Mutating a minibinder against a Clan AA aspartic protease

Our target was a Clan AA aspartic protease from the TACK group.

Target sequence: MVVAVRLKIKTADEKEITVPAIANTGFESDKPEIIIPREVARNLGLSPKKLSAEATIEEYRGAGGKKFKAYTLKSTAKAWVVTEDREVGPVDVVLTVVYGEKDVLLSDKAIDALNLVLLKPGAGIWKFFDEPPEKTRESIKP

Starting minibinder sequence: MERVAVELDASDAEVEKLDDDDEDFYILTFRVKVNGKDRVVYVFVWKDDDGNIVYSHGGKKYKSKSNKVKIVLEVD

Computed backbone of the complex, before any changes:
């Protein structure tokens, strides 16, 4: 079980998508950052040709020592968490495309900026920071 | 900050196809030394609508009819 939330992402050129995003990732970054997979990037119009002009590239070493590339957009995107009763945001975020990734992943700073509080992450229980102590919310199905 | 012109041979690059679905887009990875320091250089490669080979580095595009890739690097 993980904490997954419905996330709306809007790029600087106004392309928009709403997708499940994983909040308990352990993804450390200096900024609020969202990793997106190939399919999400495509739906946001982030083709390889566009990435060649608008992204920086870094190589990382993953599990098992395999190398992978991450394509980080130079422009700032916006993100919201959307629930049945609230839309929390916008938050300025860095978008990073990783072709081998399958999920949308929030960095720890993105979790903080979106006011997400993970109460029982193994059980998928969370709330917004501004909600009463007794409030709980459940993870969506990713 | 110093700018250094470098000529690279595409045959020396690690070649990776960027997207499997419907486009022939490639990324070339060069592992080179510039001023005694190891550098990793990434170059995107594709064909334009006219069939020309285009490569891109740092957001700048070039056309080539050879395996030579000429780029400008910024070094400390």
């Amino acid at each position: 079980m993980v904490v997954a939330v419905r996330l709306k992402i809007k790029t600087a050129d106004e392309k928009e998508i709403t997708v499940p995003a994983i909040a308990n990732t352990g993804f450390e970054s200096d900024k609020p950052e969202i990793i997106i997979p190939r399919e999400v990037a495509r739906n946001l119009g982030l083709s390889p040709k566009k990435l060649s002009a608008e992204a920086t590239i870094e190589e990382y070493r993953g599990a098992g020592g395999k190398k992978f590339k991450a394509y980080t957009l130079k422009s700032t995107a916006k993100a919201w968490v959307v629930t049945e009763d609230r839309e929390v945001g916008p938050v300025d975020v860095v978008l990073t495309v990783v072709y081998g990734e399958k999920d949308v992943l929030l960095s720890d700073k993105a979790i903080d900026a979106l006011n997400l509080v993970l109460l029982k992450p193994g059980a998928g229980i969370w709330k917004f920071f501004d909600e009463p102590p007794e409030k709980t919310r459940e993870s969506i199905k990713p | 900050m110093e700018r250094v012109a470098v000529e690279l041979d595409a045959s020396d690059a690690e070649v990776e196809k960027l997207d499997d679905d419907d486009e022939d887009f490639y990324i070339l990875t060069f592992r080179v030394k510039v001023n005694g320091k190891d550098r990793v250089v990434y170059v995107f490669v594709w064909k334009d609508d006219d069939g020309n080979i285009v490569y891109s580095h740092g957001g700048k595009k070039y056309k080539s009819k050879s395996n030579k890739v000429k780029i400008v690097l910024e070094v400390d």

All the structures and binding effects that follow were predicted by computer, and none was measured at the bench.

The first mutant carried I27L, on the binder's third strand, where isoleucine rested against the target's I57 and K69. Predicted affinity was about the same, so the starting sequence remained the working design. Leucine kept K69 and exchanged I57 for the target's Y71, while the binder's L18 lost Y71 and its D21 lost a salt bridge to target R38. Apparently these shifts roughly balanced.

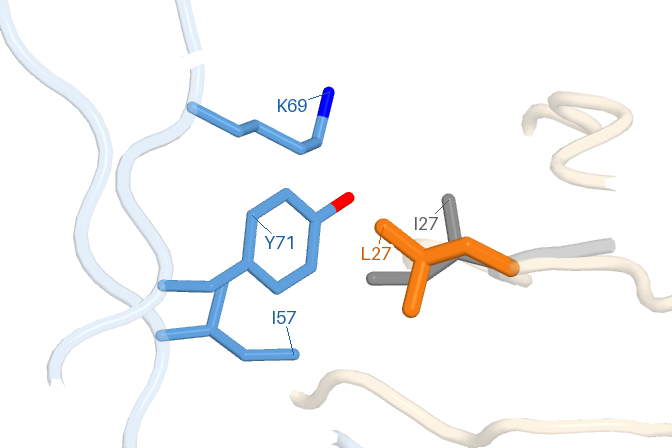
I27L, with the old side chain in gray, the new one in orange, and target residues I57, K69 and Y71 in blue. Throughout, dashed lines are the polar contacts of just the one model drawn; the text follows the consensus of the predictions, so the two can differ.

Next came E16F+G59S. On the second strand, E16 formed a salt bridge with the target's K69, while G59, in a loop, grazed target S52 and A53. The pair was predicted to impair binding. No reliable bound structure emerged, so we have no new contacts to inspect. Losing the charge pair was a plausible cost, but so was losing glycine's backbone freedom.

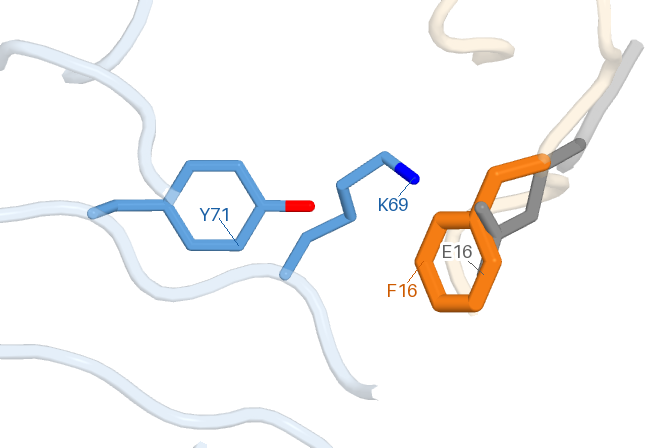
E16F beside target residues K69 and Y71.

In L18Y+D21H, both mutations fell in one binder loop. L18 nestled against the target's P48, Y71 and Y99, and D21 lay against target R38 in a salt bridge. Computed binding went down sharply, and the binder could not be placed with confidence. Tyrosine may have been too bulky for the leucine's site, and histidine would have lacked the negative charge that suited arginine.

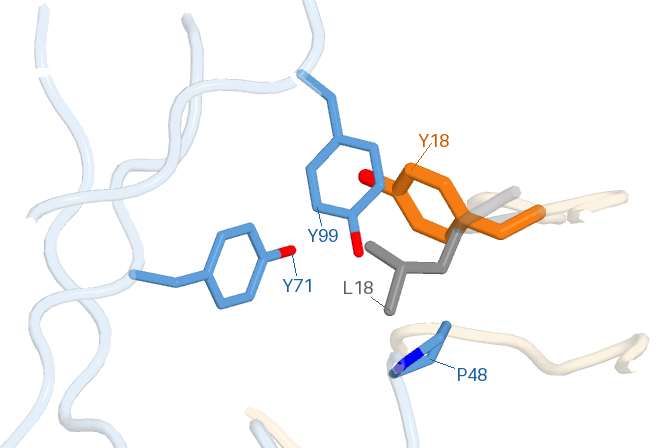
L18Y laid onto the earlier design's pose, with target residues P48, Y71 and Y99.

E16D+Y42F shortened the acid paired with the target's K69 and removed the hydroxyl from a fourth-strand ring lying on target I57 and K69. This mutant was predicted to improve binding and became the working design. D16 kept the salt bridge, and F42 held the tyrosine's partners while also reaching the target's E58 and E59. A plain ring may have settled better along the nonpolar parts of these residues, although either mutation could have supplied the gain.

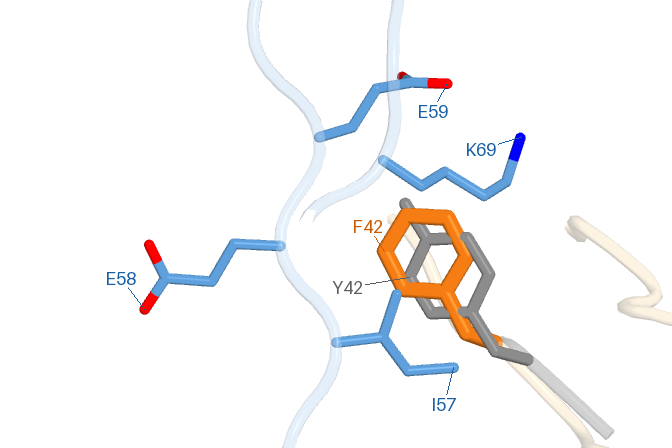
Y42F among target residues I57, E58, E59 and K69.

R31Y+F42L changed that ring again, where it met the target's I57, E58, E59 and K69. It also replaced R31, a third-strand arginine that paired with target E59 but sat near the positive charge of target K67. Predicted affinity was far lower, with no trustworthy model of the complex. Giving up a salt bridge and a broad, flat packing surface together probably left too little support.

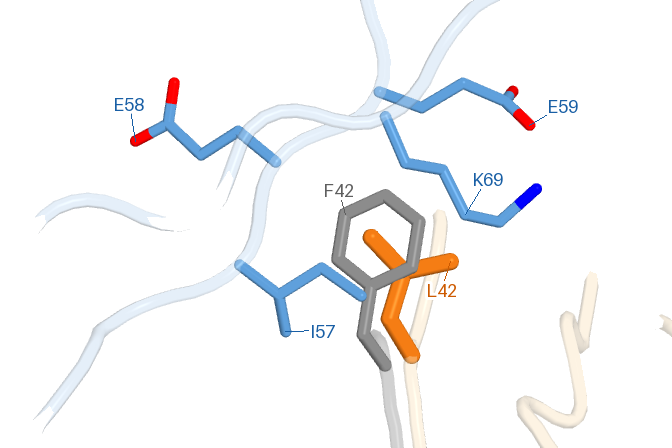
F42L with target residues I57, E58, E59 and K69.

With R31N+F44L, the arginine paired with target E59 changed alongside F44, a fourth-strand residue touching the target's L51, S52, I57 and Y71. Computed binding went down. N31 found no lasting partner, and L44 touched only target P48 and S52. The binder's S56 and G59 gained hydrogen bonds to S52, but these apparently could not make up for the lost charge pair and hydrophobic packing.

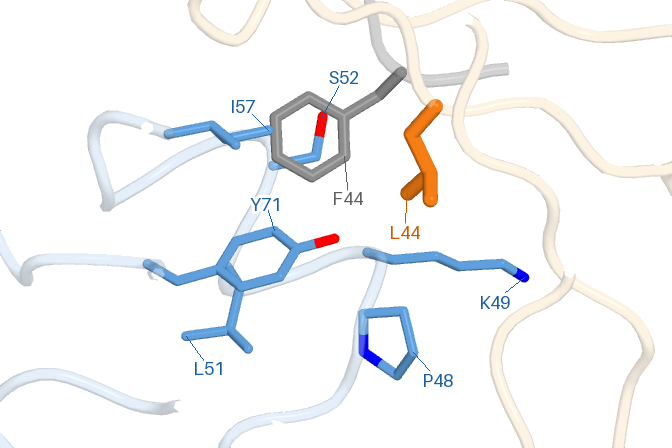
F44L surrounded by target residues P48, K49, L51, S52, I57 and Y71.

Now consider D16F+L18A. D16 held the salt bridge to target K69, and L18 sat among the target's P48, Y71 and Y99. The combination was predicted to impair binding severely, and its placement on the target was uncertain. Alanine was probably too short to fill the leucine's space, while phenylalanine offered the lysine no opposite charge.

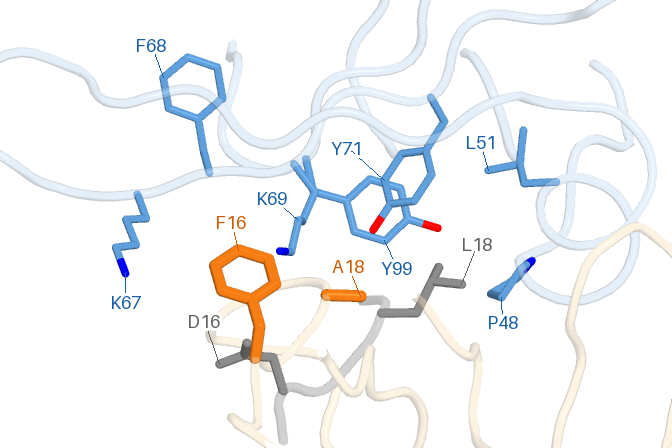
D16F+L18A near target residues including P48, K69, Y71 and Y99.

The mutation D20E lengthened a loop residue that had no consistent contact with the target. It was predicted to be harmless but brought no gain, and the working design kept D20. Glutamate found no steady partner either, which may be why its extra length mattered so little.

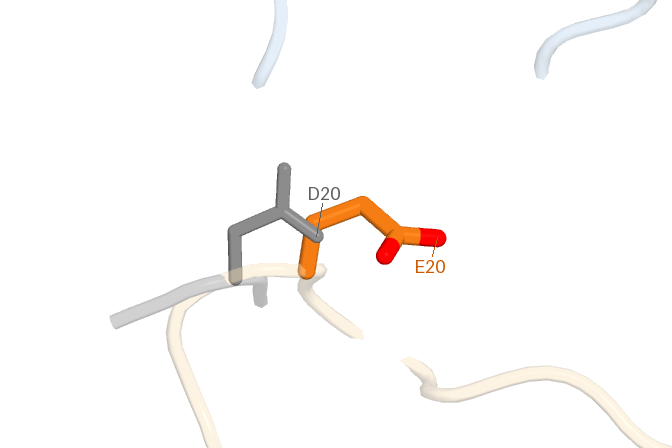
D20E, with no target residue near enough to be drawn.

F42V+F44L replaced both phenylalanines of the fourth strand. F42 lay across the target's I57, E58, E59 and K69, and F44 across its L51, S52, I57 and Y71. Predicted affinity was lower. V42 reached only I57, and L44 only target P48 and S52. Loop contacts rearranged, with the binder's E23 gaining a salt bridge to target K49, but the smaller side chains seemed unable to cover the surface as the rings had.

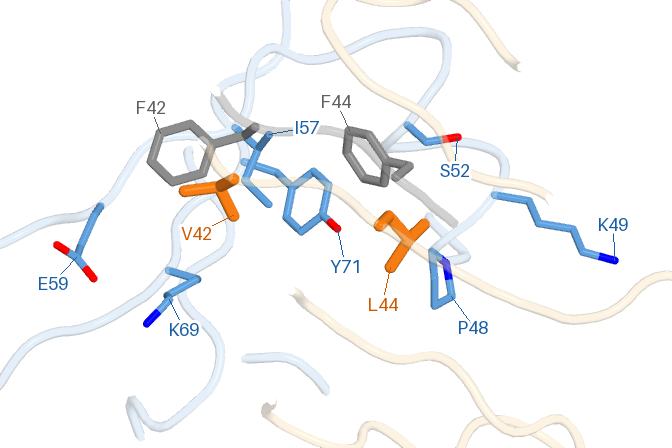
F42V+F44L facing target residues including P48, S52, I57, K69 and Y71.

Then came F25V+I27L. The loop residue F25 leaned on the target's P48 and K49, while I27 at this stage touched target I57, K69 and Y71. Computed binding went up, and both mutations joined the working design. V25 kept the ring's partners, and L27 kept K69 and Y71. Nearby, the binder's D21 moved its salt bridge from target R38 to R42, and its E23 settled against K49. Since I27L alone had been neutral in the starting design, the smaller residue at 25 may have let the loop fit better, although F25V was never tried separately.

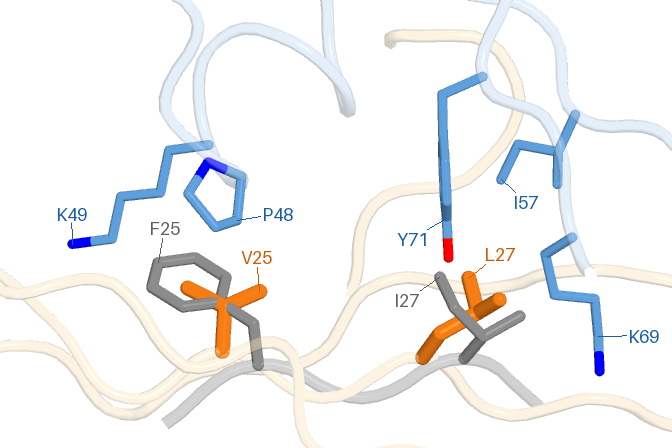
F25V+I27L with target residues P48, K49, I57, K69 and Y71.

D21E+F42V lengthened the loop acid now paired with target R42 and shrank the side chain lying on target I57, E58 and K69. Together they were predicted to impair binding. E21 kept the salt bridge but no longer packed against R42, and V42 lost E58. The binder's D16 also lost its bridge to K69, though its T29 gained a hydrogen bond there. Both mutants containing V42 had thus fallen behind, suggesting a preference for the ring without isolating it.

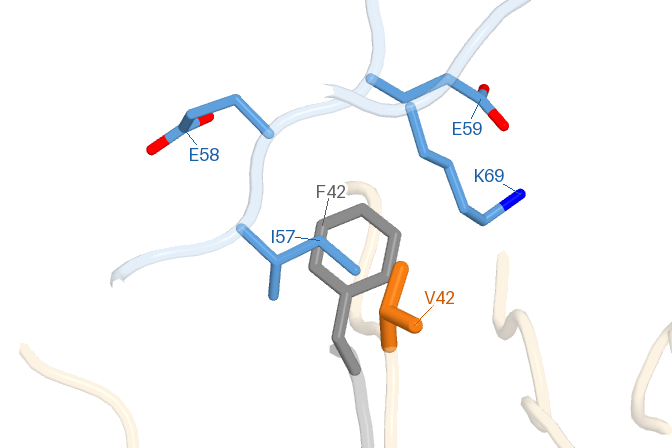
F42V beside target residues I57, E58, E59 and K69.

D19G removed a loop side chain that only brushed the target's R38. This was predicted to be helpful, and it was carried forward. Glycine itself made only glancing contact with target R38 and P48, but its neighbors changed partners. The backbone of binder L18 gained a hydrogen bond to R38, binder D20 took over from D21 in pairing with target R42, and binder E23 moved from target K49 to P48. Glycine allows backbone angles that other residues resist, which probably let the loop adopt a more suitable shape.

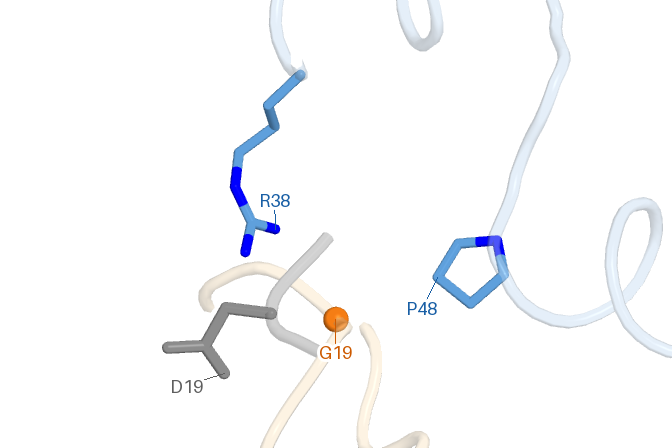
D19G near target residues R38 and P48.

In R31F+K47Y, two positive residues became aromatic. R31 bridged to the target's E59 while lying near its K67 and K69, and K47, on the fourth strand, scarcely reached target K49. The mutant's predicted affinity was lower. Neither ring made a lasting contact, and the binder's W46 came away from target S52. The salt bridge may have been worth more than any relief from neighboring positive charges.

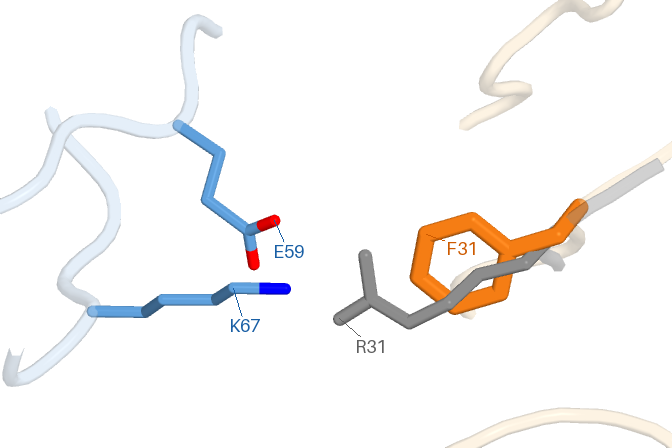
R31F with target residues E59 and K67.

F44K put lysine in place of the ring that rested on the target's S52, I57 and Y71. Computed binding went down steeply, and no dependable bound arrangement was found. Here the effect belonged to a single mutation. The likely explanation was that ring packing had been lost and a charged group, which prefers water, had been brought against a largely hydrophobic patch.

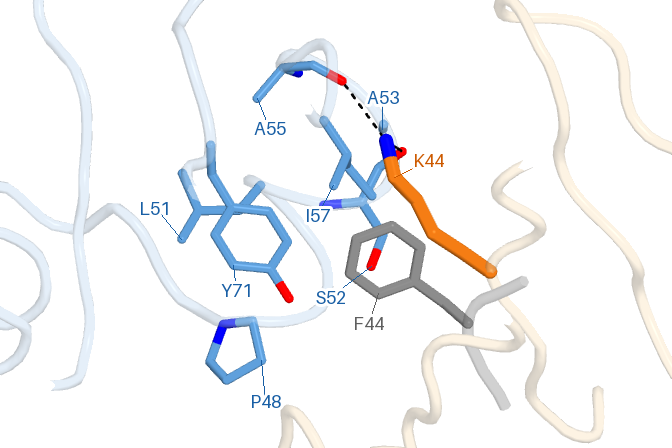
F44K among target residues including L51, S52, I57 and Y71.

D16T+F42Y exchanged the acid paired with target K69 for threonine and restored the hydroxyl to the ring on target I57 and K69. Predicted affinity came out lower than for the working design. T16 hardly reached the lysine, whereas Y42 retained both partners. Elsewhere, target S52 lost the binder's W46 and gained a backbone hydrogen bond with its G59. The missing salt bridge was the clearest suspect, although the hydroxyl may have contributed.

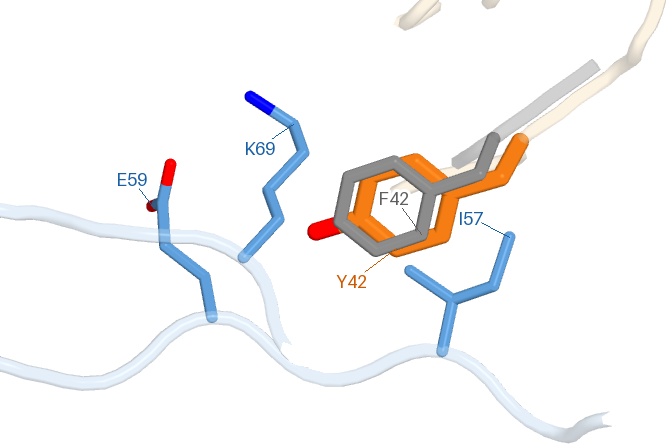
F42Y against target residues I57, E59 and K69.

What about reversing a charge? R31D placed an acid where arginine had paired with the target's E59, close to its K67 and K69. The mutation was predicted to impair binding. D31 engaged neither lysine and had no other stable target contact. Aspartate was probably too short to use those positive charges and may have been repelled by E59. With nothing else mutated, this supported keeping arginine despite its like-charged neighbors.

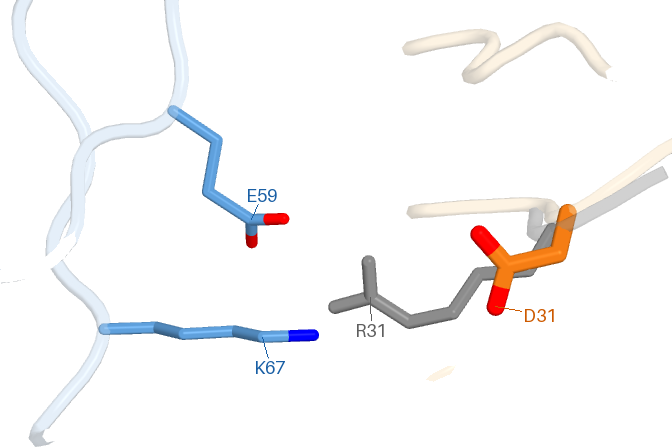
R31D with target residues E59 and K67.

L27Y+R31H altered the third strand, where L27 touched the target's K69 and Y71 and R31 paired with target E59. Predicted affinity was much lower, and the binding geometry was left unresolved. Tyrosine may have crowded a site that accepted isoleucine and leucine, while histidine, shorter than arginine and mostly neutral, was unlikely to preserve the salt bridge.

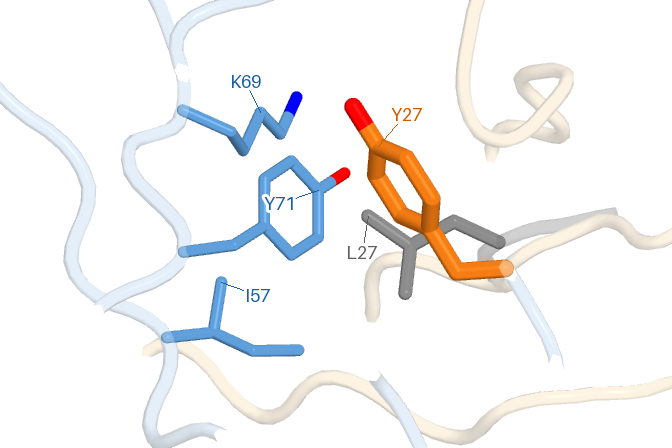
L27Y laid onto the earlier design's pose, with target residues I57, K69 and Y71.

G58N+K61Q changed a loop glycine and a sixth-strand lysine, neither of which was in steady contact with the target. The pair was predicted to improve binding and entered the working design. N58 and Q61 made no lasting target contacts either, so the contacts did not explain the gain, and neither mutation could be credited alone.

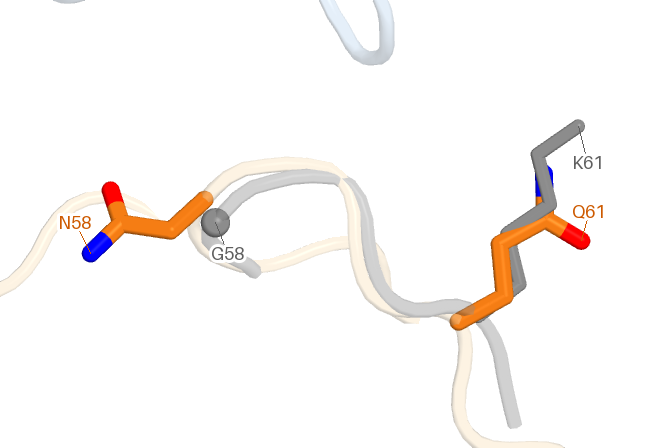
G58N+K61Q, with no target residue near enough to be drawn.

L18S+F42N put small polar residues at two hydrophobic positions. L18 lay against the target's P48, Y71 and Y99, with its backbone hydrogen-bonded to target R38, and F42 covered target I57, E59 and K69. Computed binding went down by a wide margin, and no convincing complex was obtained. Serine and asparagine presumably could not replace the nonpolar surface that had been removed.

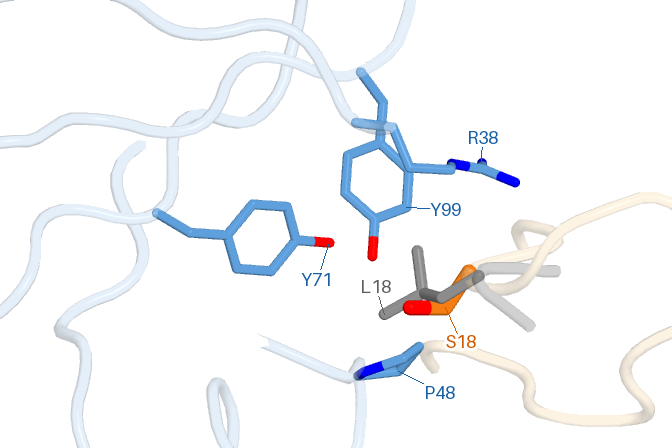
L18S with target residues R38, P48, Y71 and Y99.

The best design overall therefore carried E16D+D19G+F25V+I27L+Y42F+G58N+K61Q. Its predicted affinity was far higher than that of the starting design, and its interface was modelled with confidence.

Final sequence: MERVAVELDASDAEVDKLGDDDEDVYLLTFRVKVNGKDRVVFVFVWKDDDGNIVYSHNGKQYKSKSNKVKIVLEVD

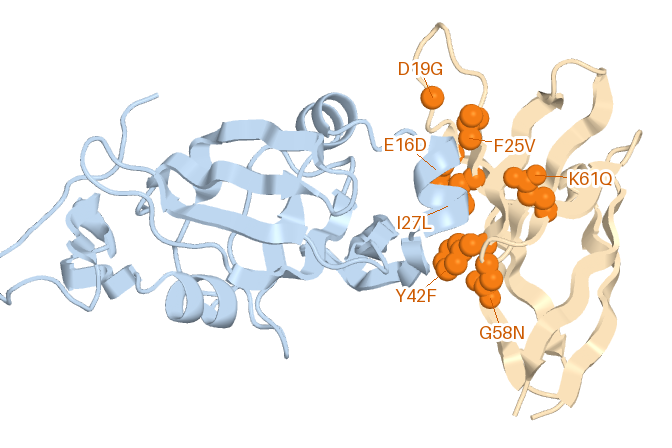
The whole final complex, with the target in pale blue, the binder in pale orange, and side chains that differ from the start as orange spheres.

So what did this target want from a binder? Above all, the predictions favored well-fitted hydrophobic side chains: phenylalanine at binder position 44 against the target's L51, S52, I57 and Y71, phenylalanine at 42 across its I57, E59 and K69, and leucine at 18 against its P48, Y71 and Y99. Of these, only position 44 was tested alone. Around them, the binder's V25 sufficed for target P48 and K49, and either leucine or isoleucine suited position 27. The binder's W46 rested on target K49 and S52, though it was never varied.

The predictions also favored matching charges, with an acid at binder position 16 for target K69 and arginine at 31 for target E59. In the acidic loop they preferred glycine at 19, with the binder's D20 ultimately pairing with target R38 and R42. The binder's N58 and Q61 were favored as a pair, for reasons the contacts left open.

The clearest things to avoid, by these predictions, were lysine at binder position 44 and aspartate at 31. The paired mutations added more tentative warnings against shrinking either phenylalanine, replacing L18 with something much smaller or bulkier, putting tyrosine at 27, and giving up the charge at 16 or 31.